Shaping an antibody Fv against a BrnT family toxin

The target, a BrnT family toxin from an Alphaproteobacteria bacterium: MDEISKASYEEFDWHDEKRKTNINKHKIDFVDATRDIFPFIHVIIPARKEGDEQRYKAIGESNGNIITVIFTERNEGRLCWVISARRARKGEKDEYINIIRNGQQKEKT

The starting antibody Fv: VH: QVQLQESGPELVKPGASVKISCKASGYIFLAHWMSWVKQSNGKSLEWIGIIFPGSDYINYNQKFKGKATLTVDQASSTAYMQLNSLTSEDSAVYYCVRVVIPPERFDYWGQGTTLTVSS VL: DIVLTQSPSSIYASLGERVTLTCKASQDIKKKLNWFQQKPGKSPKTLIYRAKNLADGVPSRFSGGGSGQDYSLTISSLEFEDIGIYYCLQVNDDPYTFGGGTRLEIK

Folding the sequences together gives this model.
């Protein structure tokens, strides 16, 4: 079973002001980003801890692009709180492709 | 079957270095974090650090900076830990452990590598 | 560094007894706690993550609970195979830290 193929969050939420600025700045709506990334194959890596909150990067595909969703967990891991969504940087894109290629090349049975 | 196969026991002299290997199989090596843990005298457990094989993310327990160096070989699905400037205090069993992040679950442990530093 | 204090240090119990181990953190760790079992001569095995979630393949007689600074592991009915040392690990703060362990033995 491919352990990187599915998200386990019950809910997604965000600050409405951040959603609006993210659309203006990055042309990506948090609604679309979460719908396109978390139910499908993606990679999660820890990001910089912000105060008491551990942040994460989810890297996956949306509308033909590789994007990065920055998020934190709330409600004891049940809620994905989205902070930003943007096009993946070159390093992030290369990491994602390398990981996905490696997983697909594991051709046992 | 997820397996983490560590290299065999090491007997080394003080001041030397050693490189312990951890060969992973049964899962996507590049997609899961690998941590290293020291067990002294069959009881005391200490976290050494963690590395993500799919990228250059490495984080060390400050206590082990300069002592331990974590690396991977992606092609062979093998993680390595090098220990430098060995003393008798480094004599311990060392485990590699697969970690799922989130939720920071330490879910599969290697069999352990016994290191003995003889004076 | 967050200190985890496990108590008691040793438990002697009879088969079939309910056994509770505790792990107290020096500060709130927000349920980011793993529990491990180490049987004699073996490497550790993961039992619980996030304080209460059973790892795959772990018997249902094991359960975890607690919040804030106070956590527990319960074995509802002790079996002979449960002999070993039990460790907690907090993963809320860097560095991750282990408790000192609780040794469980059969009378």
């Amino acid at each position: 079973m491919d352990e990187i193929s599915k998200a386990s969050y019950e809910e997604f939420d965000w600050h409405d002001e951040k959603r609006k600025t993210n659309i203006n700045k990055h042309k990506i709506d948090f609604v679309d980003a979460t719908r396109d990334i978390f139910p499908f194959i993606h990679v999660i890596i820890p990001a910089r801890k912000e105060g008491d909150e551990q942040r994460y990067k989810a890297i996956g595909e949306s509308n033909g692009n590789i994007i990065t969703v920055i998020f934190t967990e709330r409600n004891e891991g049940r809620l994905c709180w989205v902070i930003s969504a943007r096009r993946a940087r070159k390093g992030e894109k290369d990491e994602y492709i390398n990981i996905i290629r490696n997983g697909q090349q594991k051709e046992k049975t | 079957q997820v397996q983490l196969q560590e290299s065999g026991p090491e007997l080394v002299k003080p001041g030397a270095s050693v490189k312990i290997s951890c060969k992973a199989s049964g899962y996507i090596f590049l997609a899961h974090w690998m941590s290293w843990v020291k067990q002294s005298n069959g009881k005391s457990l200490e976290w050494i650090g963690i590395i993500f094989p799919g990228s250059d993310y490495i984080n060390y327990n400050q206590k082990f900076k300069g002592k331990a160096t974590l690396t991977v070989d992606q092609a062979s699905s093998t993680a390595y830990m090098q220990l430098n400037s060995l003393t008798s205090e480094d004599s311990a069993v060392y485990y590699c452990v697969r970690v799922v992040i989130p939720p920071e679950r330490f879910d599969y442990w290697g069999q352990g590598t016994t290191l003995t530093v003889s004076s | 560094d967050i200190v985890l204090t496990q108590s008691p240090s040793s438990i002697y119990a009879s088969l079939g007894e309910r056994v509770t181990l505790t792990c107290k953190a020096s500060q709130d760790i927000k349920k980011k706690l793993n529990w491990f079992q180490q049987k004699p001569g073996k490497s550790p095995k993961t039992l619980i993550y996030r304080a209460k979630n059973l790892a795959d393949g772990v018997p249902s007689r094991f359960s975890g609970g607690g919040s804030g600074q106070d956590y527990s592991l319960t074995i509802s009915s002790l079996e002979f195979e449960d002999i070993g040392i039990y460790y907690c690990l907090q993963v809320n703060d860097d560095p991750y830290t282990f408790g000192g362990g609780t040794r469980l033995e059969i009378k």

The site on the target includes a largely hydrophobic strand surface formed by I44, I45, P46 and Y56, and a helical stretch bearing E95, N98, I99, N102, G103 and K106. Around these lie the N-terminal residues E3, I4 and K6, the loop residues K49 and D52, and an acidic patch at E73 and E76.

All structures and outcomes here come from computational prediction and assessment of the interface, with nothing measured. Residues are numbered sequentially along each chain. Antibody residues are marked heavy-chain or light-chain, and each mutant is built on and compared with the template, the best design so far.

Q: Assume heavy-chain V99->S + heavy-chain E104->Q + light-chain K30->D are introduced. Is binding predicted to drop?

A: Yes, it is predicted to drop sharply. In the template, heavy-chain E104 hydrogen-bonds to target Y56, light-chain K30 grazes target D52, and heavy-chain V99 has no consistent partner. The mutant cannot be placed reliably on the target. A weakened hydrogen bond or repulsion between aspartates could contribute, but the mutations cannot be judged separately.

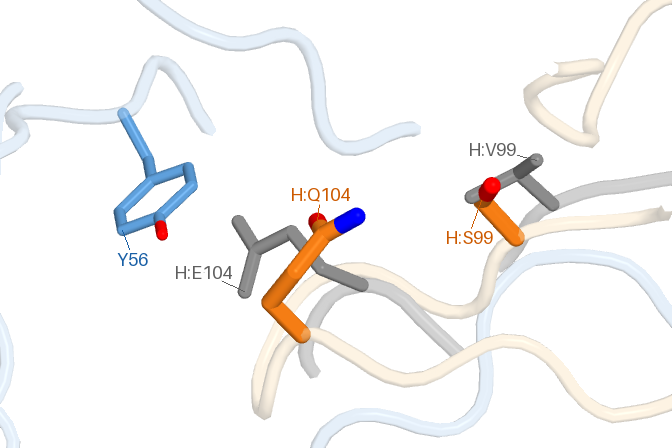
Heavy-chain E104->Q + V99->S near target Y56, with old side chains gray, new ones orange and target residues blue. Each close-up shows one of several predicted models, with close polar atoms joined by dashes; the discussion ignores those that don't recur across predictions.

Q: Does heavy-chain L30->F affect how the antibody binds?

A: It seems to: predicted binding weakens greatly. The leucine rests against N98, I99 and N102 on the target helix, while the phenylalanine mutant has no dependable bound position. A broad, rigid ring may fit this surface poorly.

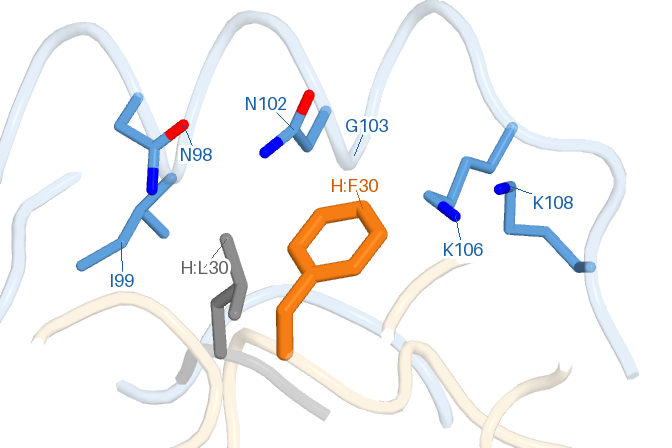
Heavy-chain L30->F beside target N98, I99, N102 and G103.

Q: Which tag suits light-chain K31->R: better, worse or tie?

A: Tie, by prediction, so the template stays. Arginine lies against target E76 and forms a salt bridge with it, just as lysine does, suggesting that either positive group serves. Elsewhere, heavy-chain I28 gains contact with target E3, while heavy-chain R98 loses its salt bridge to that residue.

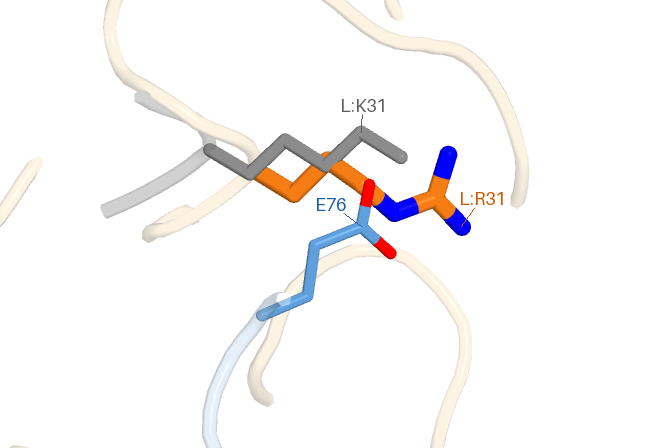
Light-chain K31->R beside target E76.

Q: Suppose heavy-chain F52->L is introduced. Is binding expected to fall?

A: No, it is expected to rise, and this mutant becomes the template. Phenylalanine touches target V43, I45 and I99, whereas leucine keeps only I45. However, backbone hydrogen bonds appear from heavy-chain G54 to target N98 and from heavy-chain A75 to target K106, and heavy-chain Y57 meets target P46. The smaller side chain may let its neighbours settle closer, outweighing the loss of the salt bridge between heavy-chain R98 and target E3.

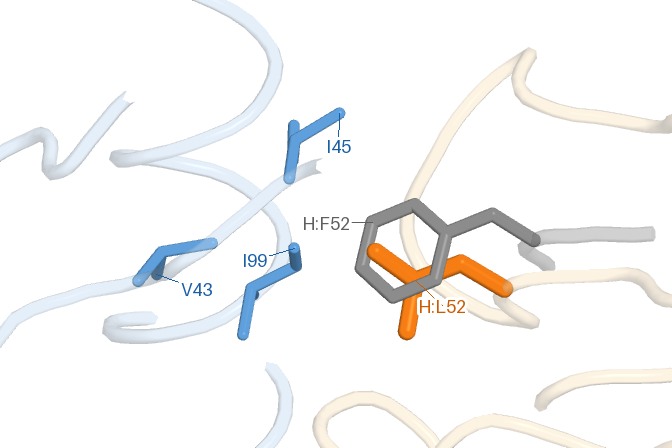
Heavy-chain F52->L with target V43, I45 and I99.

Q: Does heavy-chain H32->Y make a difference to binding?

A: It appears to: modelled binding is far weaker. Histidine only brushes target E3. Tyrosine hydrogen-bonds to E3, including its backbone, and leans against target E3 and K6. These richer contacts do not explain the decline.

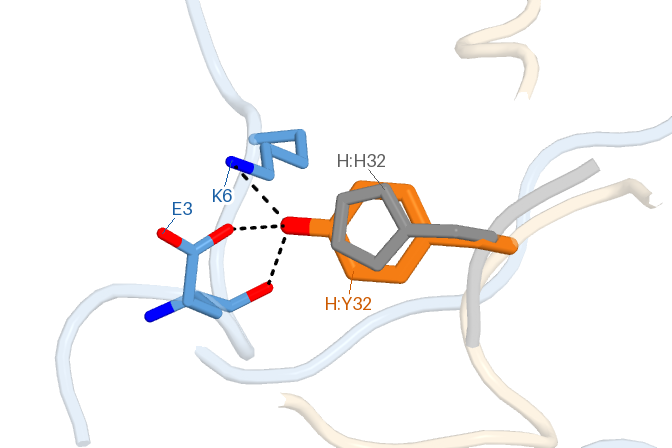
Heavy-chain H32->Y with target E3 and K6.

Q: Is heavy-chain I101->Y better, worse or a tie?

A: Worse, by a wide predicted margin. This CDR-H3 isoleucine sits against target P46 and Y56, and with tyrosine no convincing complex emerges. The hydrophobic surface may accommodate tyrosine's polar tip poorly.

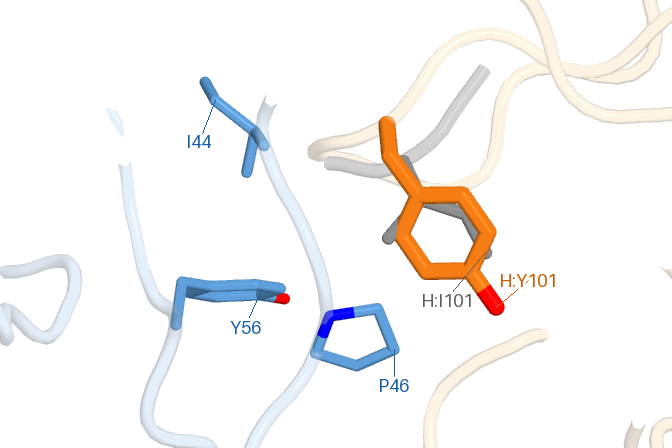
Heavy-chain I101->Y facing target I44, P46 and Y56.

Q: Assume heavy-chain L30->A is made. Is binding predicted to drop?

A: Yes, it is predicted to drop. Alanine still touches target N102, as leucine does, and heavy-chain Q74 gains a hydrogen bond there. But heavy-chain L52, G54 and Y57 lose their respective contacts with target I45, N98 and P46. Leucine's bulk may help hold the neighbouring CDR-H2 loop in position.

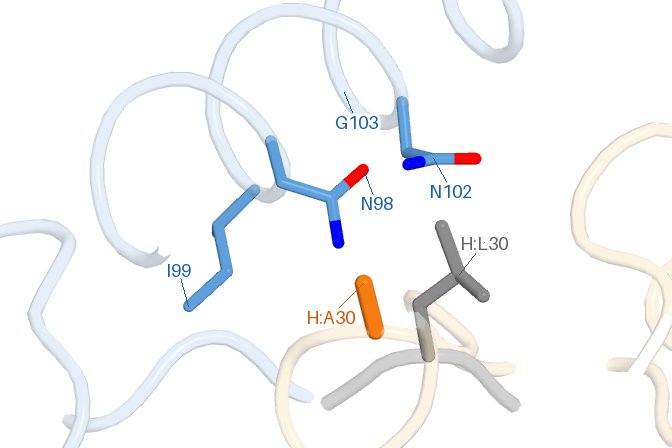
Heavy-chain L30->A beside target N98, I99, N102 and G103.

Q: Does heavy-chain W33->L affect binding to the target?

A: It seems to: predicted binding improves greatly, making this the new template. Tryptophan covers target I45 and P46, while leucine touches only P46. Heavy-chain I28 now reaches target E3, heavy-chain D56 forms a backbone hydrogen bond to target E95, and heavy-chain I101 takes over from heavy-chain P102 against target I44. Heavy-chain Y57 leaves target I45, and light-chain K30 leaves target D52. Removing the bulky ring plausibly lets the loops seat more comfortably.

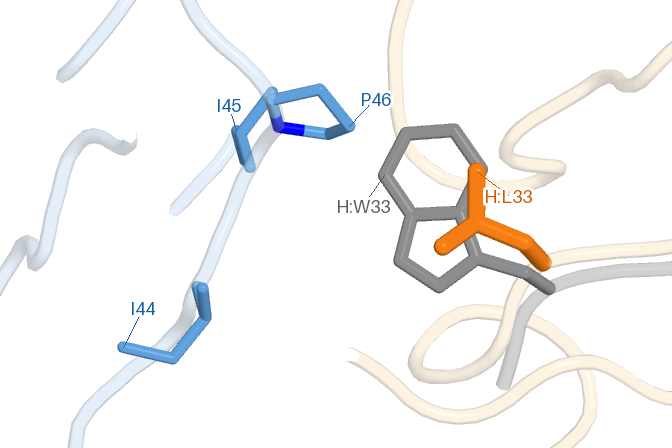
Heavy-chain W33->L with target I44, I45 and P46.

Q: How would you tag heavy-chain P102->Y: better, worse or tie?

A: Worse, with a large predicted loss. Proline nestles against target Y56, F71 and E73, but the mutant's placement is uncertain. The compact proline ring probably fits this spot while also restraining the shape of CDR-H3.

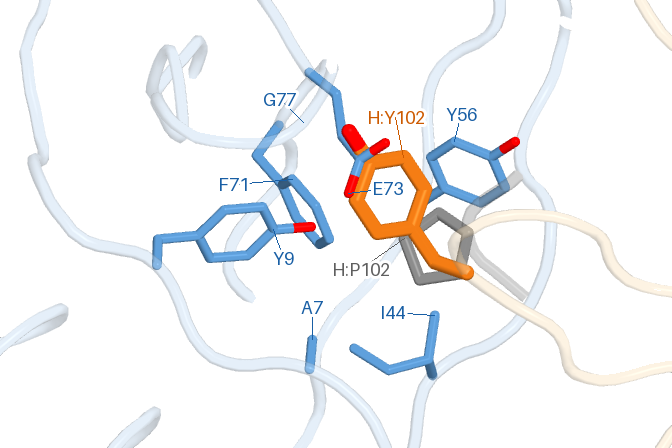
Heavy-chain P102->Y laid onto the template's pose, near target Y56, F71 and E73.

Q: Suppose heavy-chain L30->R + heavy-chain P102->L + light-chain R50->I are introduced. Is binding expected to fall?

A: Yes, it is expected to fall steeply. Light-chain I50 loses the arginine's salt bridge to target E73 and its contact with E76. Heavy-chain R30 keeps target N98 and I99 but gives up N102 and G103, while heavy-chain L102 adds target I44 to the proline's partners. The antibody shifts, and heavy-chain L33 and D56 disengage from target P46 and E95. The missing charge pair may matter, though no mutation is isolated.

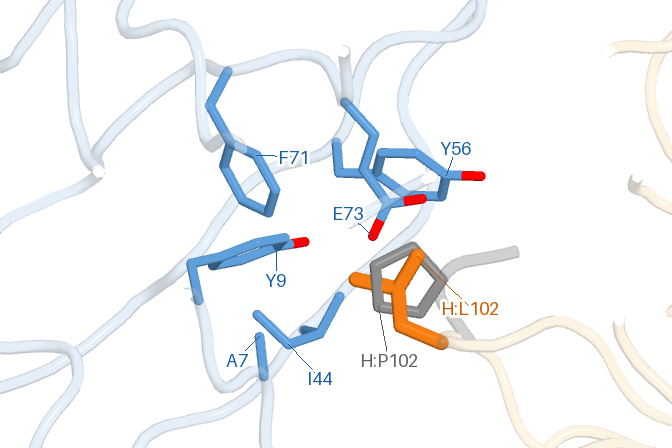
Heavy-chain P102->L among target I44, Y56, F71 and E73.

Q: Does heavy-chain D56->N + R98->K + I101->F change how the antibody binds?

A: It seems to: computed binding improves, and all three mutations enter the template. Heavy-chain N56 keeps the backbone hydrogen bond to target E95 while removing a negative charge close to it. Heavy-chain F101 retains target I44, I45, P46 and Y56 and also reaches K6. Neither residue at heavy-chain 98 engages the target steadily. Light-chain R50 gains a hydrogen bond to the backbone of target E76, and heavy-chain S55 loses its hydrogen bond to target E95. Less repulsion and fuller hydrophobic coverage are both plausible causes, but the credit cannot be divided.

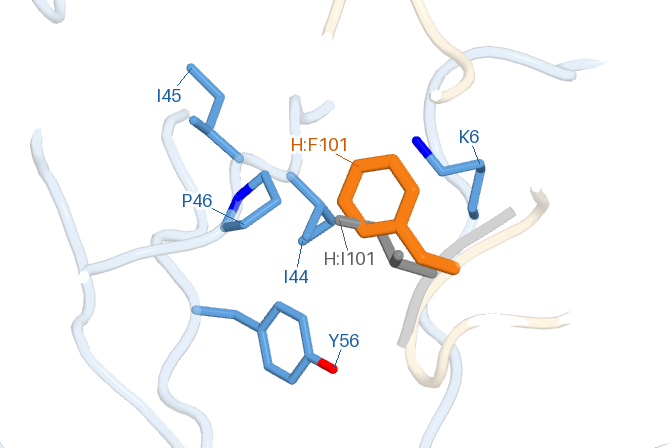
Heavy-chain I101->F with target K6, I44, I45, P46 and Y56.

Q: Better, worse or tie for heavy-chain Y27->V + L30->N + G54->F?

A: Worse, and the predicted gap is large. Heavy-chain N30 only skims the target helix where leucine sits snugly. Heavy-chain F54 lies against target N98 and N102 in place of glycine's backbone hydrogen bond to N98, and heavy-chain V27 makes a faint new contact with target K106. The antibody moves, separating heavy-chain A31 and H32 from target K6 and heavy-chain N56 from target E95. A poorer fit along the helix is one possible cause.

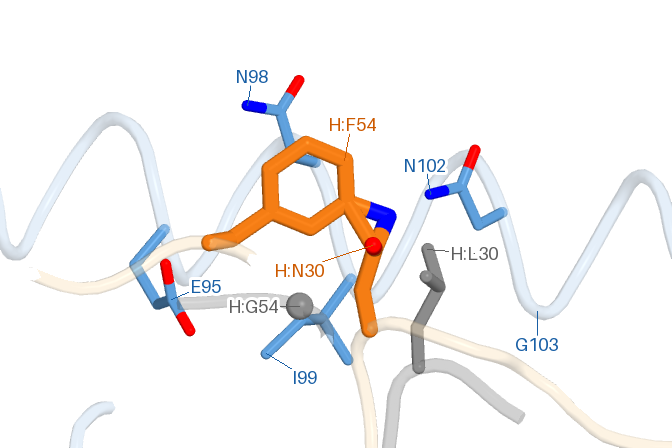
Heavy-chain L30->N + G54->F along target E95, N98, I99, N102 and G103.

Q: Assume heavy-chain S55->R is introduced. Is binding predicted to weaken?

A: Yes, it is predicted to weaken greatly. Serine lies against target E95, so arginine might seem to offer a salt bridge, yet no reliable bound arrangement results. There may be too little room for such a long side chain.

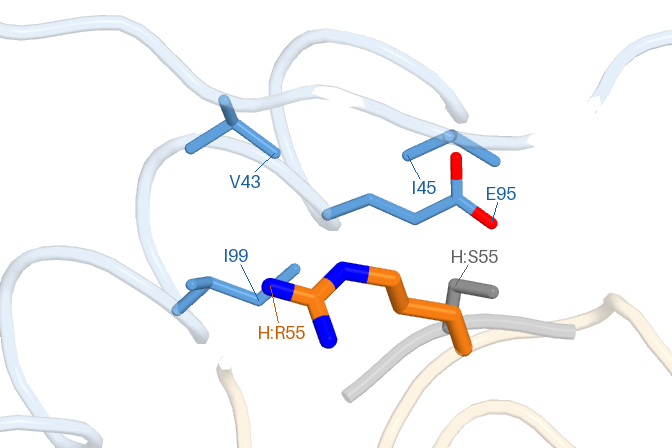
Heavy-chain S55->R laid onto the template's pose, near target V43, I45, E95 and I99.

Q: Does heavy-chain Y57->D have an effect on binding?

A: Apparently so: predicted binding is much weaker. Tyrosine rests on target P46, whereas the aspartate mutant cannot be positioned with confidence. Aromatic rings pair well with proline, and a short, charged side chain is probably a poor substitute.

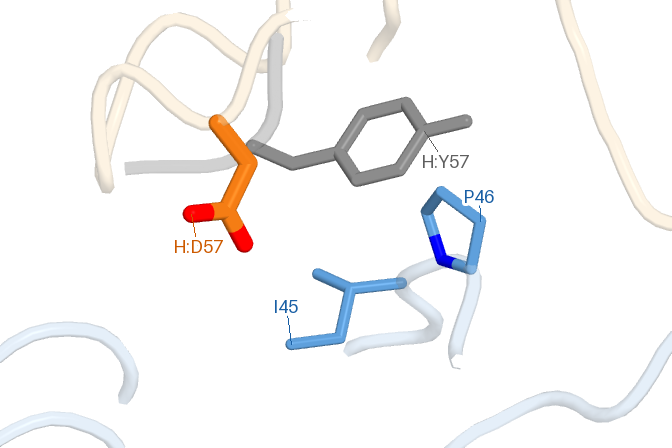
Heavy-chain Y57->D beside target I45 and P46.

Q: Which tag fits light-chain K52->I: better, worse or tie?

A: Tie, as modelled, and the template is kept. The lysine's salt bridge to target E76 disappears, isoleucine finds no lasting partner, and heavy-chain H32 loses touch with target K6. The bridge may be dispensable because light-chain K31 and R50 also engage target E76.

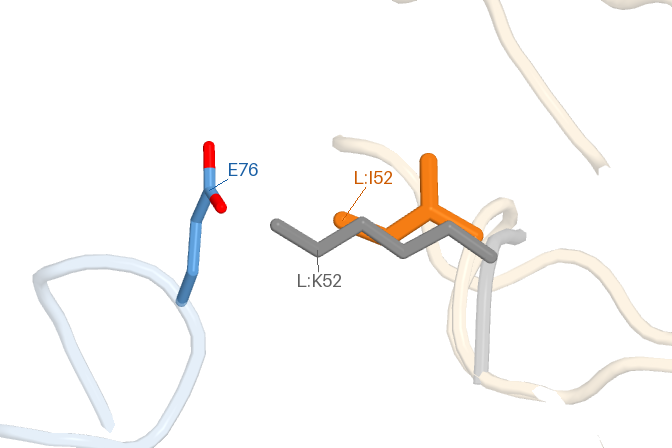
Light-chain K52->I near target E76.

Q: Suppose heavy-chain Y27->L + L30->R + P102->Y are made together. Is binding expected to drop?

A: Yes, a large drop is expected. In the template, heavy-chain L30 lies along the target helix, heavy-chain P102 meets target Y56 and E73, and heavy-chain Y27 has no regular contact. The mutant yields no trustworthy complex. Heavy-chain P102->Y has that effect alone on an earlier template, so it may suffice here.

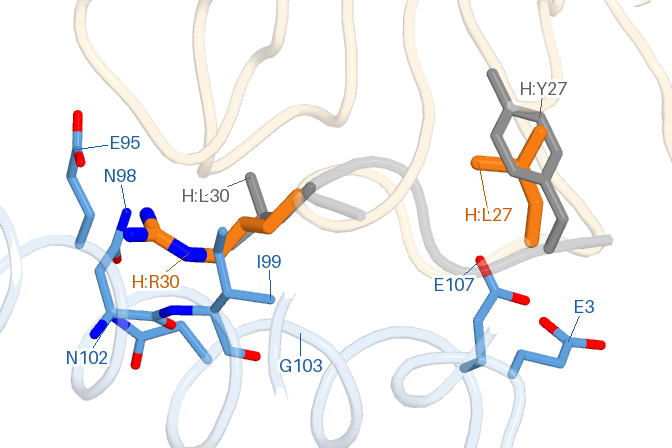
Heavy-chain L30->R + Y27->L laid onto the template's pose, near target E3, N98, I99, N102 and G103.

Q: Does heavy-chain L30->H + heavy-chain F101->Q + light-chain K31->H affect binding?

A: It seems to: computed binding weakens sharply. Heavy-chain H30 hydrogen-bonds to the backbone of target G103 but loses N98. Heavy-chain Q101 hydrogen-bonds to the backbone of target I44 but loses K6, I45 and Y56. Light-chain H31 offers target E76 a hydrogen bond in place of a salt bridge, and the antibody shifts. Taken together, the new polar bonds apparently fail to repay the lost hydrophobic contact and charge pairing.

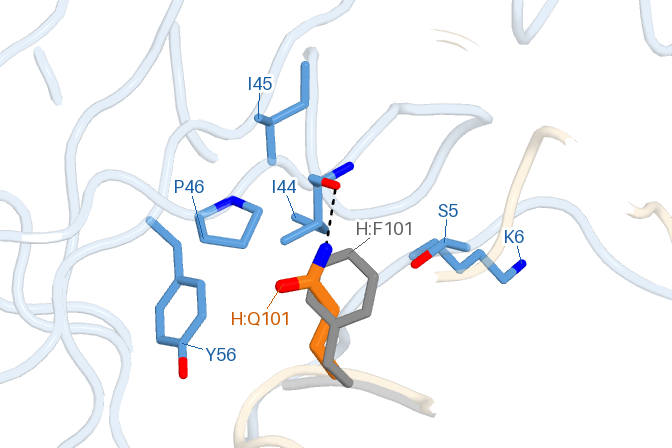
Heavy-chain F101->Q with target K6, I44, I45, P46 and Y56.

Q: Is heavy-chain G26->L + light-chain K52->T + light-chain D94->N better, worse or a tie?

A: Worse, by a wide predicted margin. Heavy-chain L26 gains a glancing contact with target T109, light-chain N94 loses a similarly faint one with target K49, and light-chain T52 lacks the salt bridge to target E76. Heavy-chain A31 and F101 also release target K6, and light-chain R50 loses its hydrogen bond to the backbone of target E76. Since light-chain K52->I ties, the missing salt bridge alone is an unlikely explanation. Replacing glycine might strain CDR-H1, but that is not tested separately.

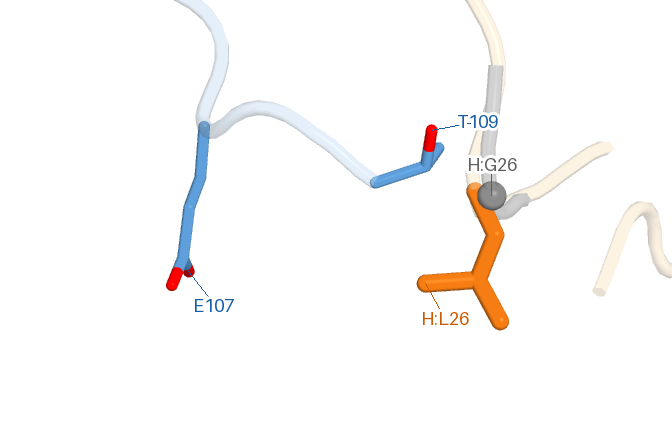
Heavy-chain G26->L near target E107 and T109.

The best design overall carries heavy-chain W33->L + F52->L + D56->N + R98->K + I101->F, with the light chain unchanged. Its interface is modelled with confidence, and it is predicted to bind far better than the starting Fv.

Its sequence: VH: QVQLQESGPELVKPGASVKISCKASGYIFLAHLMSWVKQSNGKSLEWIGIILPGSNYINYNQKFKGKATLTVDQASSTAYMQLNSLTSEDSAVYYCVKVVFPPERFDYWGQGTTLTVSS VL: DIVLTQSPSSIYASLGERVTLTCKASQDIKKKLNWFQQKPGKSPKTLIYRAKNLADGVPSRFSGGGSGQDYSLTISSLEFEDIGIYYCLQVNDDPYTFGGGTRLEIK

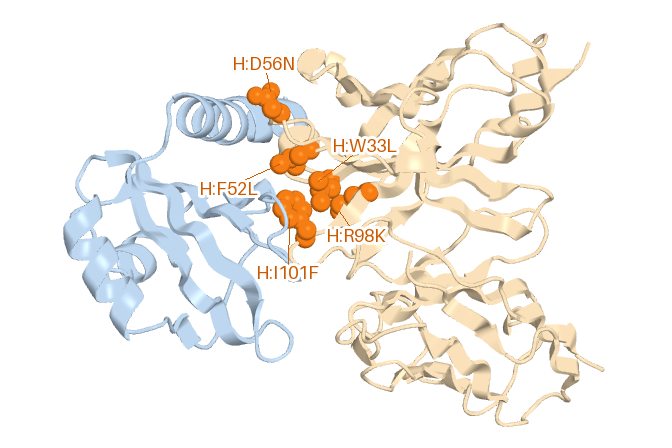
The whole final complex, with the target pale blue, the antibody pale orange and side chains that differ from the start as orange spheres.

On the target's strand surface, the predictions favor hydrophobic side chains of well-matched size. Leucine is preferred to the original aromatics at heavy-chain 33 and 52, against target P46 and I45. Heavy-chain Y57 is worth keeping against target P46, as is heavy-chain P102 against target Y56 and E73. Phenylalanine at heavy-chain 101 spans this surface, though its support comes from a combined mutant.

Along the target helix, they favor leucine at heavy-chain 30 and a small residue such as serine at heavy-chain 55. Glycine at heavy-chain 54 and neutral asparagine at heavy-chain 56 make backbone hydrogen bonds to target N98 and E95, although neither position is tested alone. The light chain supplies complementary charge: light-chain R50 for target E73, lysine or arginine at light-chain 31 for target E76, and light-chain K30 and D93 for target D52 and K49. The charge at light-chain 52 appears optional.

The predictions argue against tyrosine at heavy-chain 32, 101 or 102, phenylalanine or alanine at heavy-chain 30, arginine at heavy-chain 55 and aspartate at heavy-chain 57. Overall, they favor a snug, uncrowded hydrophobic centre with matching charges around its edge.